# An antibody Fv against a DsrE/DsrF/DrsH-like protein, one design at a time

Let us begin with a lysine. It sat on a helix of our target, a DsrE/DsrF/DrsH-like family protein from Bacteroidota, and the starting antibody's CDR-H3 loop met it with both a salt bridge and backbone hydrogen bonds. Every structure and binding effect here was predicted by computation, and none was measured.

Here is the target: MKNILAGVILAFSFFSSYSQDTNQKIIIDVTSTNFKVYQSVLLTLKIMTKSHPNTQFDVIAYGEAVPMMMKNQSVVANKILKYKNNSNVTFTACEVSMSLFNIKREQLLDGVLTVENAIDDIVKKQEKGWGYIKSGG

And here is the starting Fv: VH: QVQLVQSGAEVKKPGASVKVSCKASGYTFTDYLIHWVRQAPGQGLEWVGWIVPGDGAPFYAQKFRGRVTMTRDTSISTAYMELSRLRSDDTAVYYCARDDSGSLDVYLDYWGRGTLVTVSS VL: QAVLTQPPSVSGAPGQRVTISCTGSSSNIGGGDSVHWYQQLPGTAPKLLIYGDNERPSGVPDRFSGSKSGTSASLAITGLQAEDEADYYCQSWDRGLKQVVFGGGTQLTVL

Co-folded model of the target and the binder:
Amino acid sequence: MKNILAGVILAFSFFSSYSQDTNQKIIIDVTSTNFKVYQSVLLTLKIMTKSHPNTQFDVIAYGEAVPMMMKNQSVVANKILKYKNNSNVTFTACEVSMSLFNIKREQLLDGVLTVENAIDDIVKKQEKGWGYIKSGG
Amino acid sequence: QVQLVQSGAEVKKPGASVKVSCKASGYTFTDYLIHWVRQAPGQGLEWVGWIVPGDGAPFYAQKFRGRVTMTRDTSISTAYMELSRLRSDDTAVYYCARDDSGSLDVYLDYWGRGTLVTVSS
Amino acid sequence: QAVLTQPPSVSGAPGQRVTISCTGSSSNIGGGDSVHWYQQLPGTAPKLLIYGDNERPSGVPDRFSGSKSGTSASLAITGLQAEDEADYYCQSWDRGLKQVVFGGGTQLTVL
């Protein structure tokens, strides 16, 4: 856990030291099954949304990380739900991954978006200038 | 059982610096941000900033940028606030308080007892 | 001057209900940031009383309640008791200043 938290924290330390007050767009890529990675993502969002209120974040969970976004299964469900009124934060699940694991849209937390293919969406967003952070291993 | 134990009162002359400590116990130190809040005699609460104990990243109120430094030592679960170029209007009680790093809301659920810093010539 | 506006003082007799207002702006309360309340008894550190607009921490009696509407929040104290005599502060986050912001404080006197 230390290495995962240290990696994410170092990235944010760099941003807070040298950041200009700009309207950035950032992807947070989540594939881990480690619940502590999900908690680290929430810490990242807390710090960044307060220090950079105009930055957009898209948290994309795919592969075996889709349960991060699910009702009654996610260890961070209540925290994700509190972002429903924050227009700068989105949580997105991958439909390909949902199909592979027999996860239906009704099982996702309210307000969670879907994209057909997370990898394709990440690549397209990076081509449009979104920053990219891979959370955990 | 959560405790934030602060260092003792300090008397300083204008132009000096002061470093206040806040030792945490009863919880996992890196799960909570540490904030510093001050209160001048007879006055209200004024936020100074926070520090993220995991990576040591601080975030300062604009009024204090350039005069305040917040650090921590995770091996002894202790946060520090150093204020430099002290003036008489820096006389205040300085509190540390914790904030759940996993919560969207920023609120201070446990507070230290405060450290009186008096700046006088 | 405080970013959040509170009355400087309020008073009530034992058993009565009092309210303490906290008025902000679109950059804090009106923008959807939660309001939190602290009680400061004479000579002591502040203590969390209400968080997330209306949630009570364990150990805070249900005669303390909070609410929020528009750019304003309110703390209500029912069944007023002598030990409620204290200073009360509201707190939120201000998106424009990128800071925690407090109200100026309200001194509650129990008559």
């Amino acid at each position: 856990m230390k290495n995962i938290l240290a990696g994410v924290i170092l990235a944010f330390s760099f941003f807070s030291s040298y950041s200009q007050d700009t309207n950035q767009k950032i992807i947070i890529d989540v594939t881990s099954t480690n619940f502590k990675v999900y908690q680290s993502v929430l810490l990242t969002l807390k710090i960044m949304t307060k220090s950079h209120p105009n930055t957009q974040f898209d948290v994309i969970a795919y592969g075996e990380a889709v349960p991060m976004m699910m009702k009654n299964q996610s260890v961070v469900a209540n925290k994700i739900l509190k972002y429903k009124n924050n227009s700068n934060v989105t949580f997105t699940a991958c439909e390909v991954s949902m199909s592979l694991f027999n996860i239906k849209r009704e099982q996702l937390l309210d307000g969670v978006l879907t994209v057909e293919n997370a990898i394709d969406d990440i690549v397209k967003k990076q081509e449009k200038g979104w920053g990219y952070i891979k959370s955990g291993g | 059982q959560v405790q934030l134990v602060q260092s003792g009162a300090e008397v300083k002359k204008p132009g000096a610096s002061v470093k206040v400590s806040c030792k945490a116990s009863g919880y996992t130190f890196t799960d909570y941000l540490i904030h510093w809040v001050r209160q001048a005699p007879g006055q209200g609460l004024e936020w100074v900033g926070w520090i993220v104990p995991g990576d040591g990243a601080p975030f300062y109120a604009q009024k204090f940028r350039g005069r305040v430094t917040m650090t921590r030592d995770t091996s002894i679960s202790t946060a520090y606030m150093e204020l430099s170029r002290l003036r008489s209007d820096d006389t205040a009680v300085y509190y540390c308080a914790r904030d759940d790093s996993g919560s969207l809301d920023v609120y201070l659920d446990y507070w230290g007892r405060g450290t009186l810093v008096t700046v006088s010539s | 001057q405080a970013v959040l506006t509170q009355p400087p003082s309020v008073s009530g007799a034992p058993g009565q209900r009092v309210t303490i207002s906290c008025t902000g702006s679109s950059s804090n309360i009106g923008g959807g940031d939660s309001v939190h309340w602290y009680q400061q008894l004479p000579g002591t550190a502040p203590k969390l009383l209400i968080y997330g607009d209306n949630e009570r921490p364990s150990g805070v009696p249900d005669r303390f309640s909070g609410s929020k509407s528009g750019t304003s929040a309110s703390l209500a104290i029912t069944g007023l008791q002598a030990e409620d005599e204290a200073d009360y502060y509201c707190q939120s986050w201000d998106r424009g200043l990128k800071q925690v912001v407090f109200g100026g404080g309200t001194q509650l006197t129990v008559l």

Numbering runs sequentially along each chain, without an antibody scheme. The prefixes H: and L: mark the binder's heavy and light chains, and target residues have no prefix.

Our lysine was K46. H:D99 supplied its salt bridge, and the backbones of H:D100, H:S103 and H:D105 its hydrogen bonds. Next door, I47 lay against H:L33, H:W50 and H:V52. A helical turn along, K50 paired with L:D33 and rested against H:V106 and L:W93, while H:L104 reached Y83 on another helix.

Each design was built on, and compared with, the best one so far, which we will call the reference.

## H:G54L + H:S101G

The first design combined H:G54L in CDR-H2 with H:S101G in CDR-H3, and its predicted effect was positive. H:G54 had made no lasting contact, whereas the leucine lay against the target's I9 and L43. H:S101 had rested on L43, and the glycine replacing it only grazed L42, L43 and K46.

Burying leucine against other aliphatic side chains is a plausible source of gain, but the changes arrived together, so we cannot divide the credit. Both were carried into the new reference.

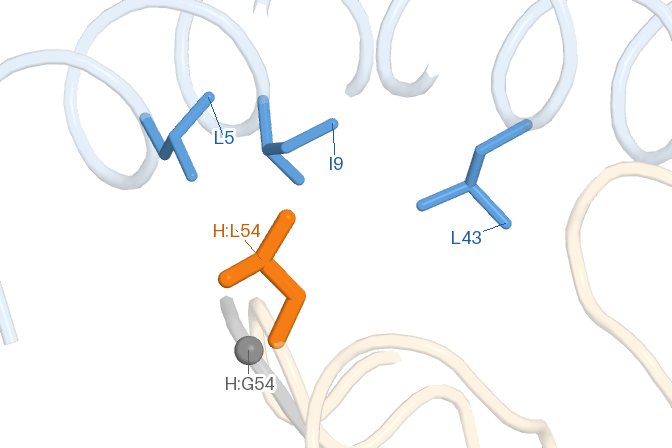
H:G54L is shown with the old residue in gray, the new side chain in orange, and target residues L5, I9 and L43 in blue. Dashes in these pictures mark polar contacts in a single prediction; a bond that most other predictions lack is treated as absent in the text.

## H:G101W + L:K98N

Next came H:G101W + L:K98N, which was predicted to weaken binding greatly. In the reference, H:G101 lay just within reach of the K46 helix, and L:K98 in CDR-L3 donated a hydrogen bond to the backbone of S51. The new design could not be placed reliably on the target, so its contacts were unknown.

Tryptophan may have been too bulky so near the helix, or asparagine too short to reach S51. Neither change was kept.

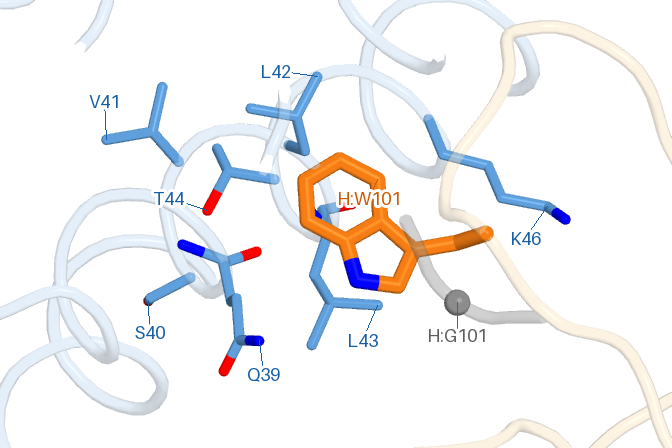
H:G101W is laid onto the reference pose, beside target residues Q39 through T44 and K46.

## H:G102S

A single change in CDR-H3, H:G102S, was predicted to strengthen binding. The glycine had only brushed L42, L43 and K79. Serine settled against L42 and formed a hydrogen bond with K79, and elsewhere H:L33 gained contact with K46.

Notice what the target offered here: a leucine with a lysine close by. Serine probably suited it because a small side chain could touch the first while presenting a hydroxyl to the second. This design became the reference.

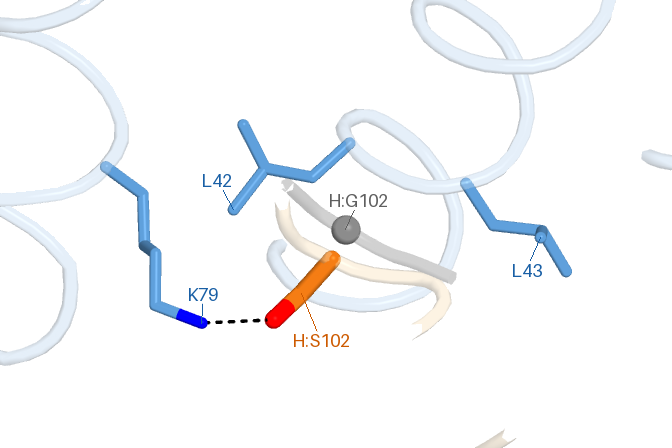
H:G102S appears with target residues L42, L43 and K79.

## H:L104R

For H:L104R, further along CDR-H3, the predicted effect was strongly negative. The leucine had lain against K82 and Y83, where a lysine's hydrocarbon stem and an aromatic ring make natural partners for it. With arginine, no dependable binding geometry emerged.

Perhaps the loop, as it stood in this reference, could not accommodate the longer, charged side chain, but we had no new contacts to check that against. The reference stayed as it was.

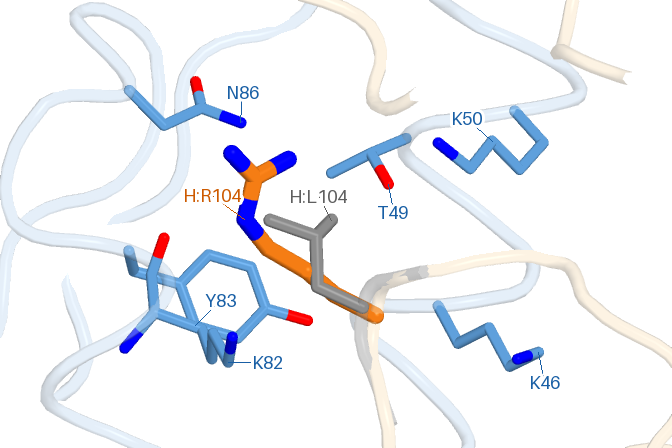
H:L104R is superimposed on the reference pose, among target residues K46, T49, K50, K82, Y83 and N86.

## H:G101S

H:G101S put the starting serine back, and was predicted to weaken binding substantially. Locally, little happened: glycine had skimmed L42, L43 and K46, and serine skimmed L43 and K46. The clearer losses lay elsewhere. H:L33 came away from K46, H:W50 came away from K50, and H:D100 lost its salt bridge with K79.

A reasonable inference is that serine, in this particular loop sequence, shifted how the antibody sat on the target. The reference kept its glycine.

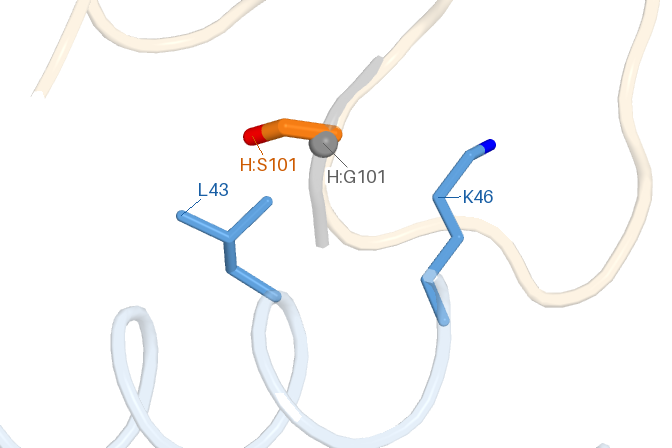
H:G101S is seen next to target residues L43 and K46.

## H:S102Y + L:E55W

Pairing H:S102Y with L:E55W in CDR-L2 left predicted binding about the same. Tyrosine gave up the serine's hydrogen bond to K79 but spread across Q39, L42 and L43. On the light chain, a salt bridge to K82 gave way to a glancing touch from tryptophan. H:D31 also lost its salt bridge with K36.

Broader packing may have offset the lost polar contacts, although the pair could not tell us what either change did alone. Neither went forward.

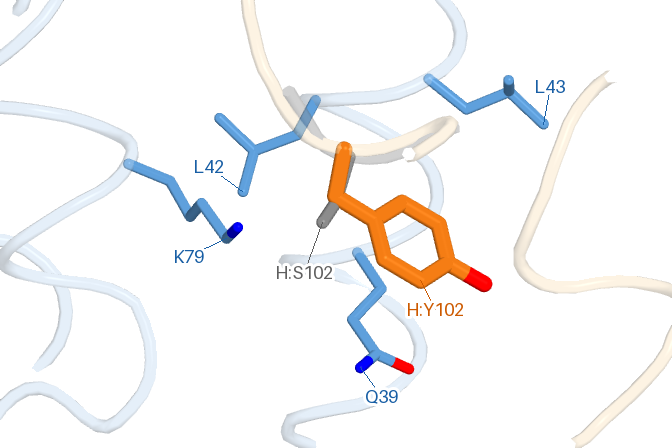
H:S102Y is drawn with target residues Q39, L42, L43 and K79.

## H:L33A + H:D100E

The design carrying H:L33A + H:D100E had a large negative predicted effect. H:L33, in CDR-H1, had touched K46 and I47. H:D100 had linked two helices, with its backbone bonded to K46 and its carboxylate paired with K79. After the changes, the antibody's position on the target was uncertain.

Alanine removes most of leucine's packing surface, and glutamate holds its charge one carbon further out than aspartate. Either could have disturbed the fit around K46. The reference was unchanged.

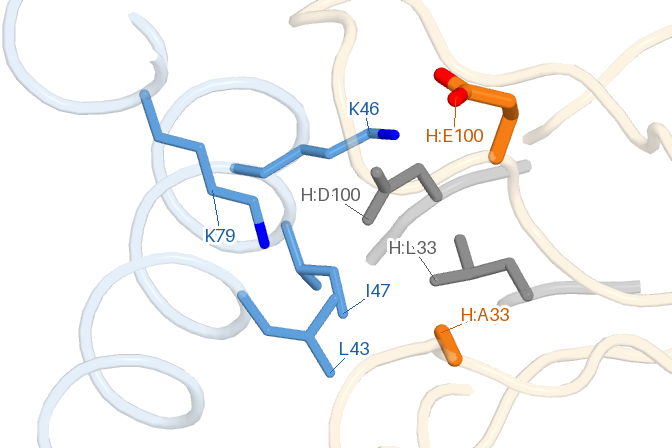
H:L33A + H:D100E are shown near target residues L43, K46, I47 and K79.

## H:S103Y + L:D33T

With H:S103Y + L:D33T, binding was predicted to weaken sharply. The backbone of H:S103 had been hydrogen-bonded to K46, and L:D33 in CDR-L1 had formed a salt bridge with K50. The altered complex was too uncertain to read contacts from.

Threonine has no negative charge to offer K50, and a tyrosine ring might have pushed the loop backbone away from K46. We could not separate those possibilities, and both changes were dropped.

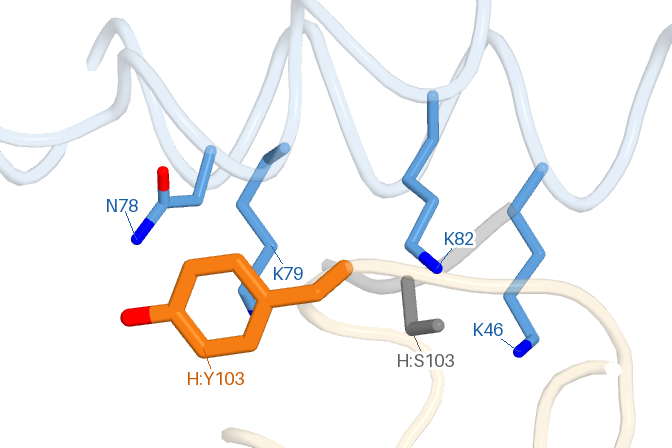
H:S103Y is overlaid on the reference pose, with target residues K46, N78, K79 and K82.

## H:L54Y

Back in CDR-H2, the predicted effect of H:L54Y was roughly neutral. In the reference, the leucine contacted L5 and L43, while tyrosine retained only L43.

This suggested that either an aliphatic or an aromatic side chain could cover L43, and that the L5 contact was dispensable. With no clear gain from tyrosine, leucine stayed.

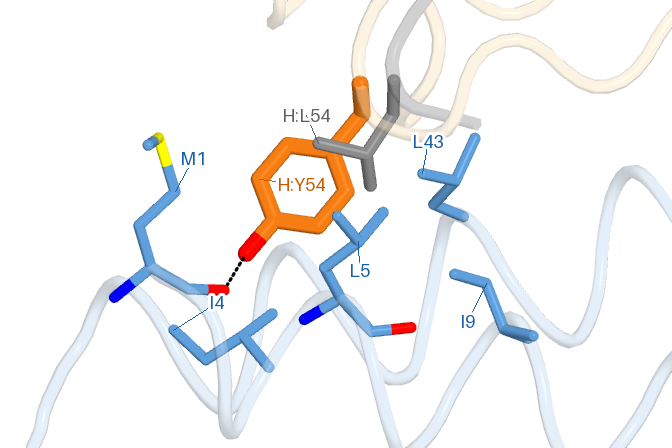
H:L54Y is displayed with target residues M1, I4, L5, I9 and L43.

## H:V52M + H:D55I

In the same loop, H:V52M + H:D55I was predicted to weaken binding by a wide margin. Methionine touched L43 and I47, just as valine had, but isoleucine did not maintain the aspartate's contact with I9. The effects also spread: H:L33 traded K46 for L43, H:D100 lost its salt bridge to K79, and H:S102 left L42.

So added hydrophobic bulk did not guarantee a better fit, even beside a hydrophobic patch. One or both changes may have displaced the neighbouring loops. The pair was set aside.

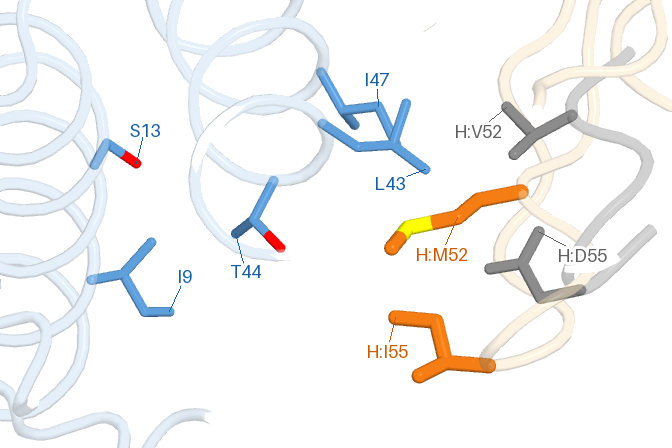
H:V52M + H:D55I appear alongside target residues I9, S13, L43, T44 and I47.

## H:L104E + L:W93Q

The predicted effect of H:L104E + L:W93Q was strongly negative. Beforehand, H:L104 had leaned on K82 and Y83, and L:W93 in CDR-L3 on K50. Afterwards there was no trustworthy arrangement to inspect.

Tryptophan gives a lysine a broad aromatic face to lie along, which glutamine cannot reproduce. Glutamate may also have covered K82 and Y83 less well than leucine did. The cost could have come from either side, and the reference stood.

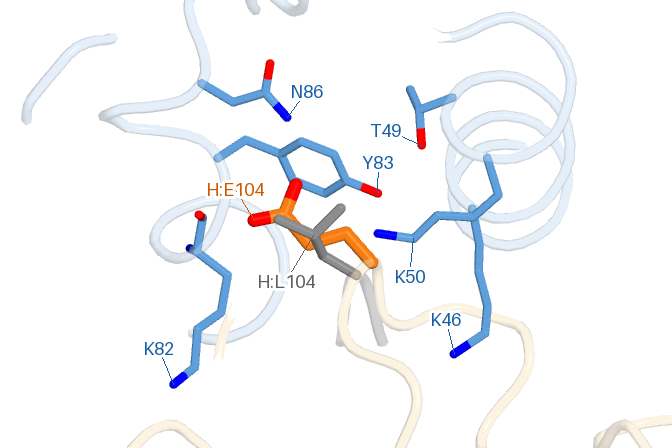
H:L104E is placed on the reference pose, near target residues K46, T49, K50, K82, Y83 and N86.

## H:D99E

H:D99E lengthened a CDR-H3 side chain by one methylene, and was predicted to weaken binding severely. The aspartate had formed the salt bridge with our opening lysine, K46. The glutamate design found no convincing position on the target.

Here the change stood alone and the charge was preserved, which points to geometry. With the loop backbone also holding K46, there was probably little room for a carboxylate that reached further. Aspartate remained.

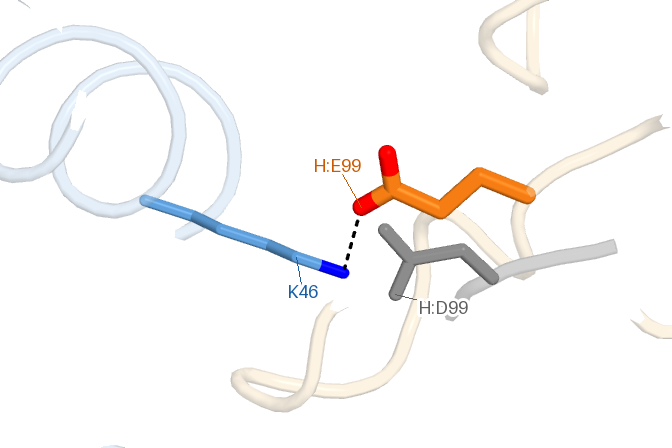
H:D99E is shown beside target residue K46.

## H:S102M

H:S102M made essentially no difference to predicted binding. Serine's hydrogen bond to K79 disappeared, while methionine stretched along F35, Q39, L42 and K79. H:D31 also picked up a hydrogen bond to Q39.

As in the tyrosine design, wider packing seemed to substitute for a well-placed polar contact without surpassing it. The reference retained serine.

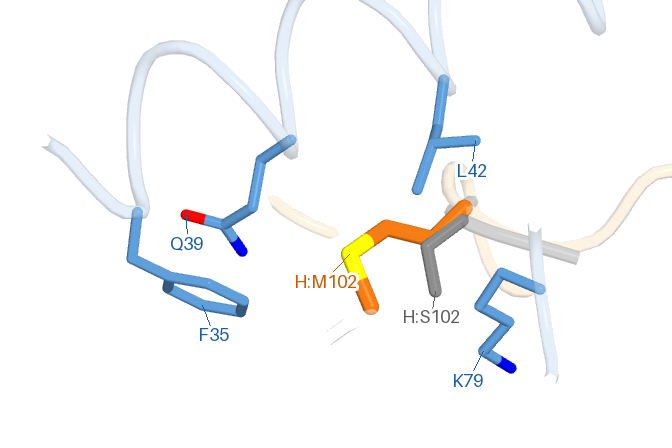
H:S102M is pictured with target residues F35, Q39, L42 and K79.

## H:L54A + H:G101L

For H:L54A + H:G101L, the predicted effect was negative, and large. H:L54 had covered L5 and L43, and H:G101 had lightly touched L42, L43 and K46. How the new design would sit was unresolved.

Alanine would offer less hydrophobic surface, and leucine might crowd the helix, as we suspected for H:G101W. Neither bulky replacement of H:G101 was tried alone, so that reading stayed tentative. Both changes were discarded.

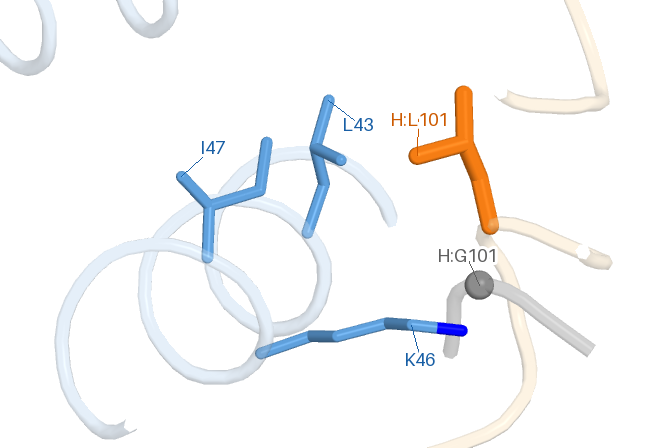
H:G101L is viewed with target residues L43, K46 and I47.

## H:G101S + H:L104R

H:G101S + H:L104R brought together two changes we have already met, and was predicted to strengthen binding. Arginine preserved leucine's contacts with K82 and Y83, extended to N86, and donated a hydrogen bond to the backbone of K82. Serine, like glycine, only brushed L42, L43 and K46. Meanwhile, H:L33 lost contact with K46 and I47.

Remember that each change alone, on this same reference, had a strongly negative predicted effect. Perhaps serine favored a loop shape that let arginine reach its partners, and arginine in turn held that shape in place. The contacts alone did not explain the mutual dependence. Both changes were carried forward.

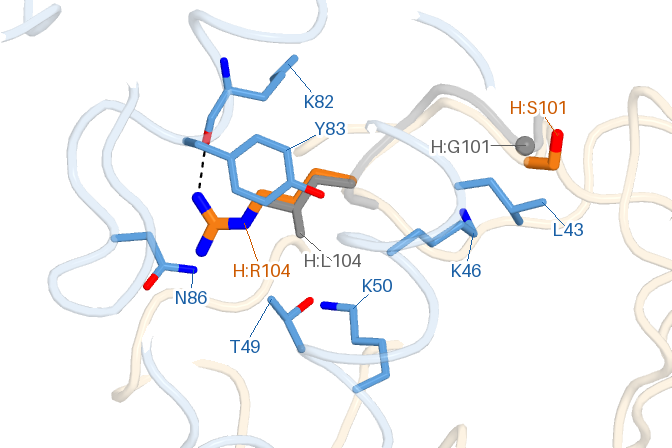
H:G101S + H:L104R are drawn with target residues L43, K46, T49, K50, K82, Y83 and N86.

## H:G54L + H:G102S + H:L104R

That design was the best overall, and here is its sequence: VH: QVQLVQSGAEVKKPGASVKVSCKASGYTFTDYLIHWVRQAPGQGLEWVGWIVPLDGAPFYAQKFRGRVTMTRDTSISTAYMELSRLRSDDTAVYYCARDDSSSRDVYLDYWGRGTLVTVSS VL: QAVLTQPPSVSGAPGQRVTISCTGSSSNIGGGDSVHWYQQLPGTAPKLLIYGDNERPSGVPDRFSGSKSGTSASLAITGLQAEDEADYYCQSWDRGLKQVVFGGGTQLTVL

Because H:S101 had returned, it differed from the start only by H:G54L + H:G102S + H:L104R. Together these were predicted to strengthen binding greatly, and the interface was modelled with confidence.

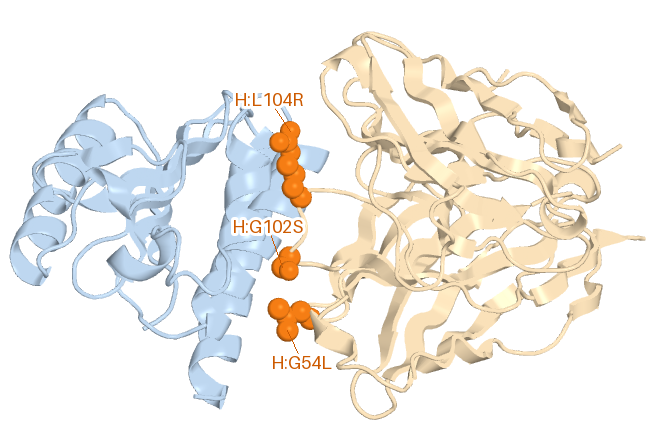
The whole final complex shows the target in pale blue and the binder in pale orange, with the side chains that differ from the start as orange spheres.

## What this target asked of a binder

Let us return to K46. The predictions favored a short acidic partner for it at H:D99, with the backbones of H:D100, H:S103 and H:D105 gathered around. The other lysines nearby had acidic partners too: L:D33 for K50, H:D100 for K79, and H:D105 and L:E55 for K82. Nonpolar side chains completed the site, with H:W50, H:V106 and L:W93 against K50, and H:V52 against L43 and I47. Most of these roles were read from the modelled contacts and never tested singly.

There was some freedom at H:54, where leucine and tyrosine fared alike, and at H:102, where serine was favored over glycine and methionine did about as well as serine. H:101 and H:104 had to be chosen together: glycine went with leucine, and serine, better still, with arginine.

The predictions argued against taking only half of that pair and against lengthening H:D99. Less certainly, because the changes came in pairs, they disfavored bulk at H:101, added hydrophobic bulk at H:52 and H:55, and removing the light chain's partners for K50. Above all, they favored a CDR-H3 that fitted closely around K46 while reaching across to K79, K82 and Y83.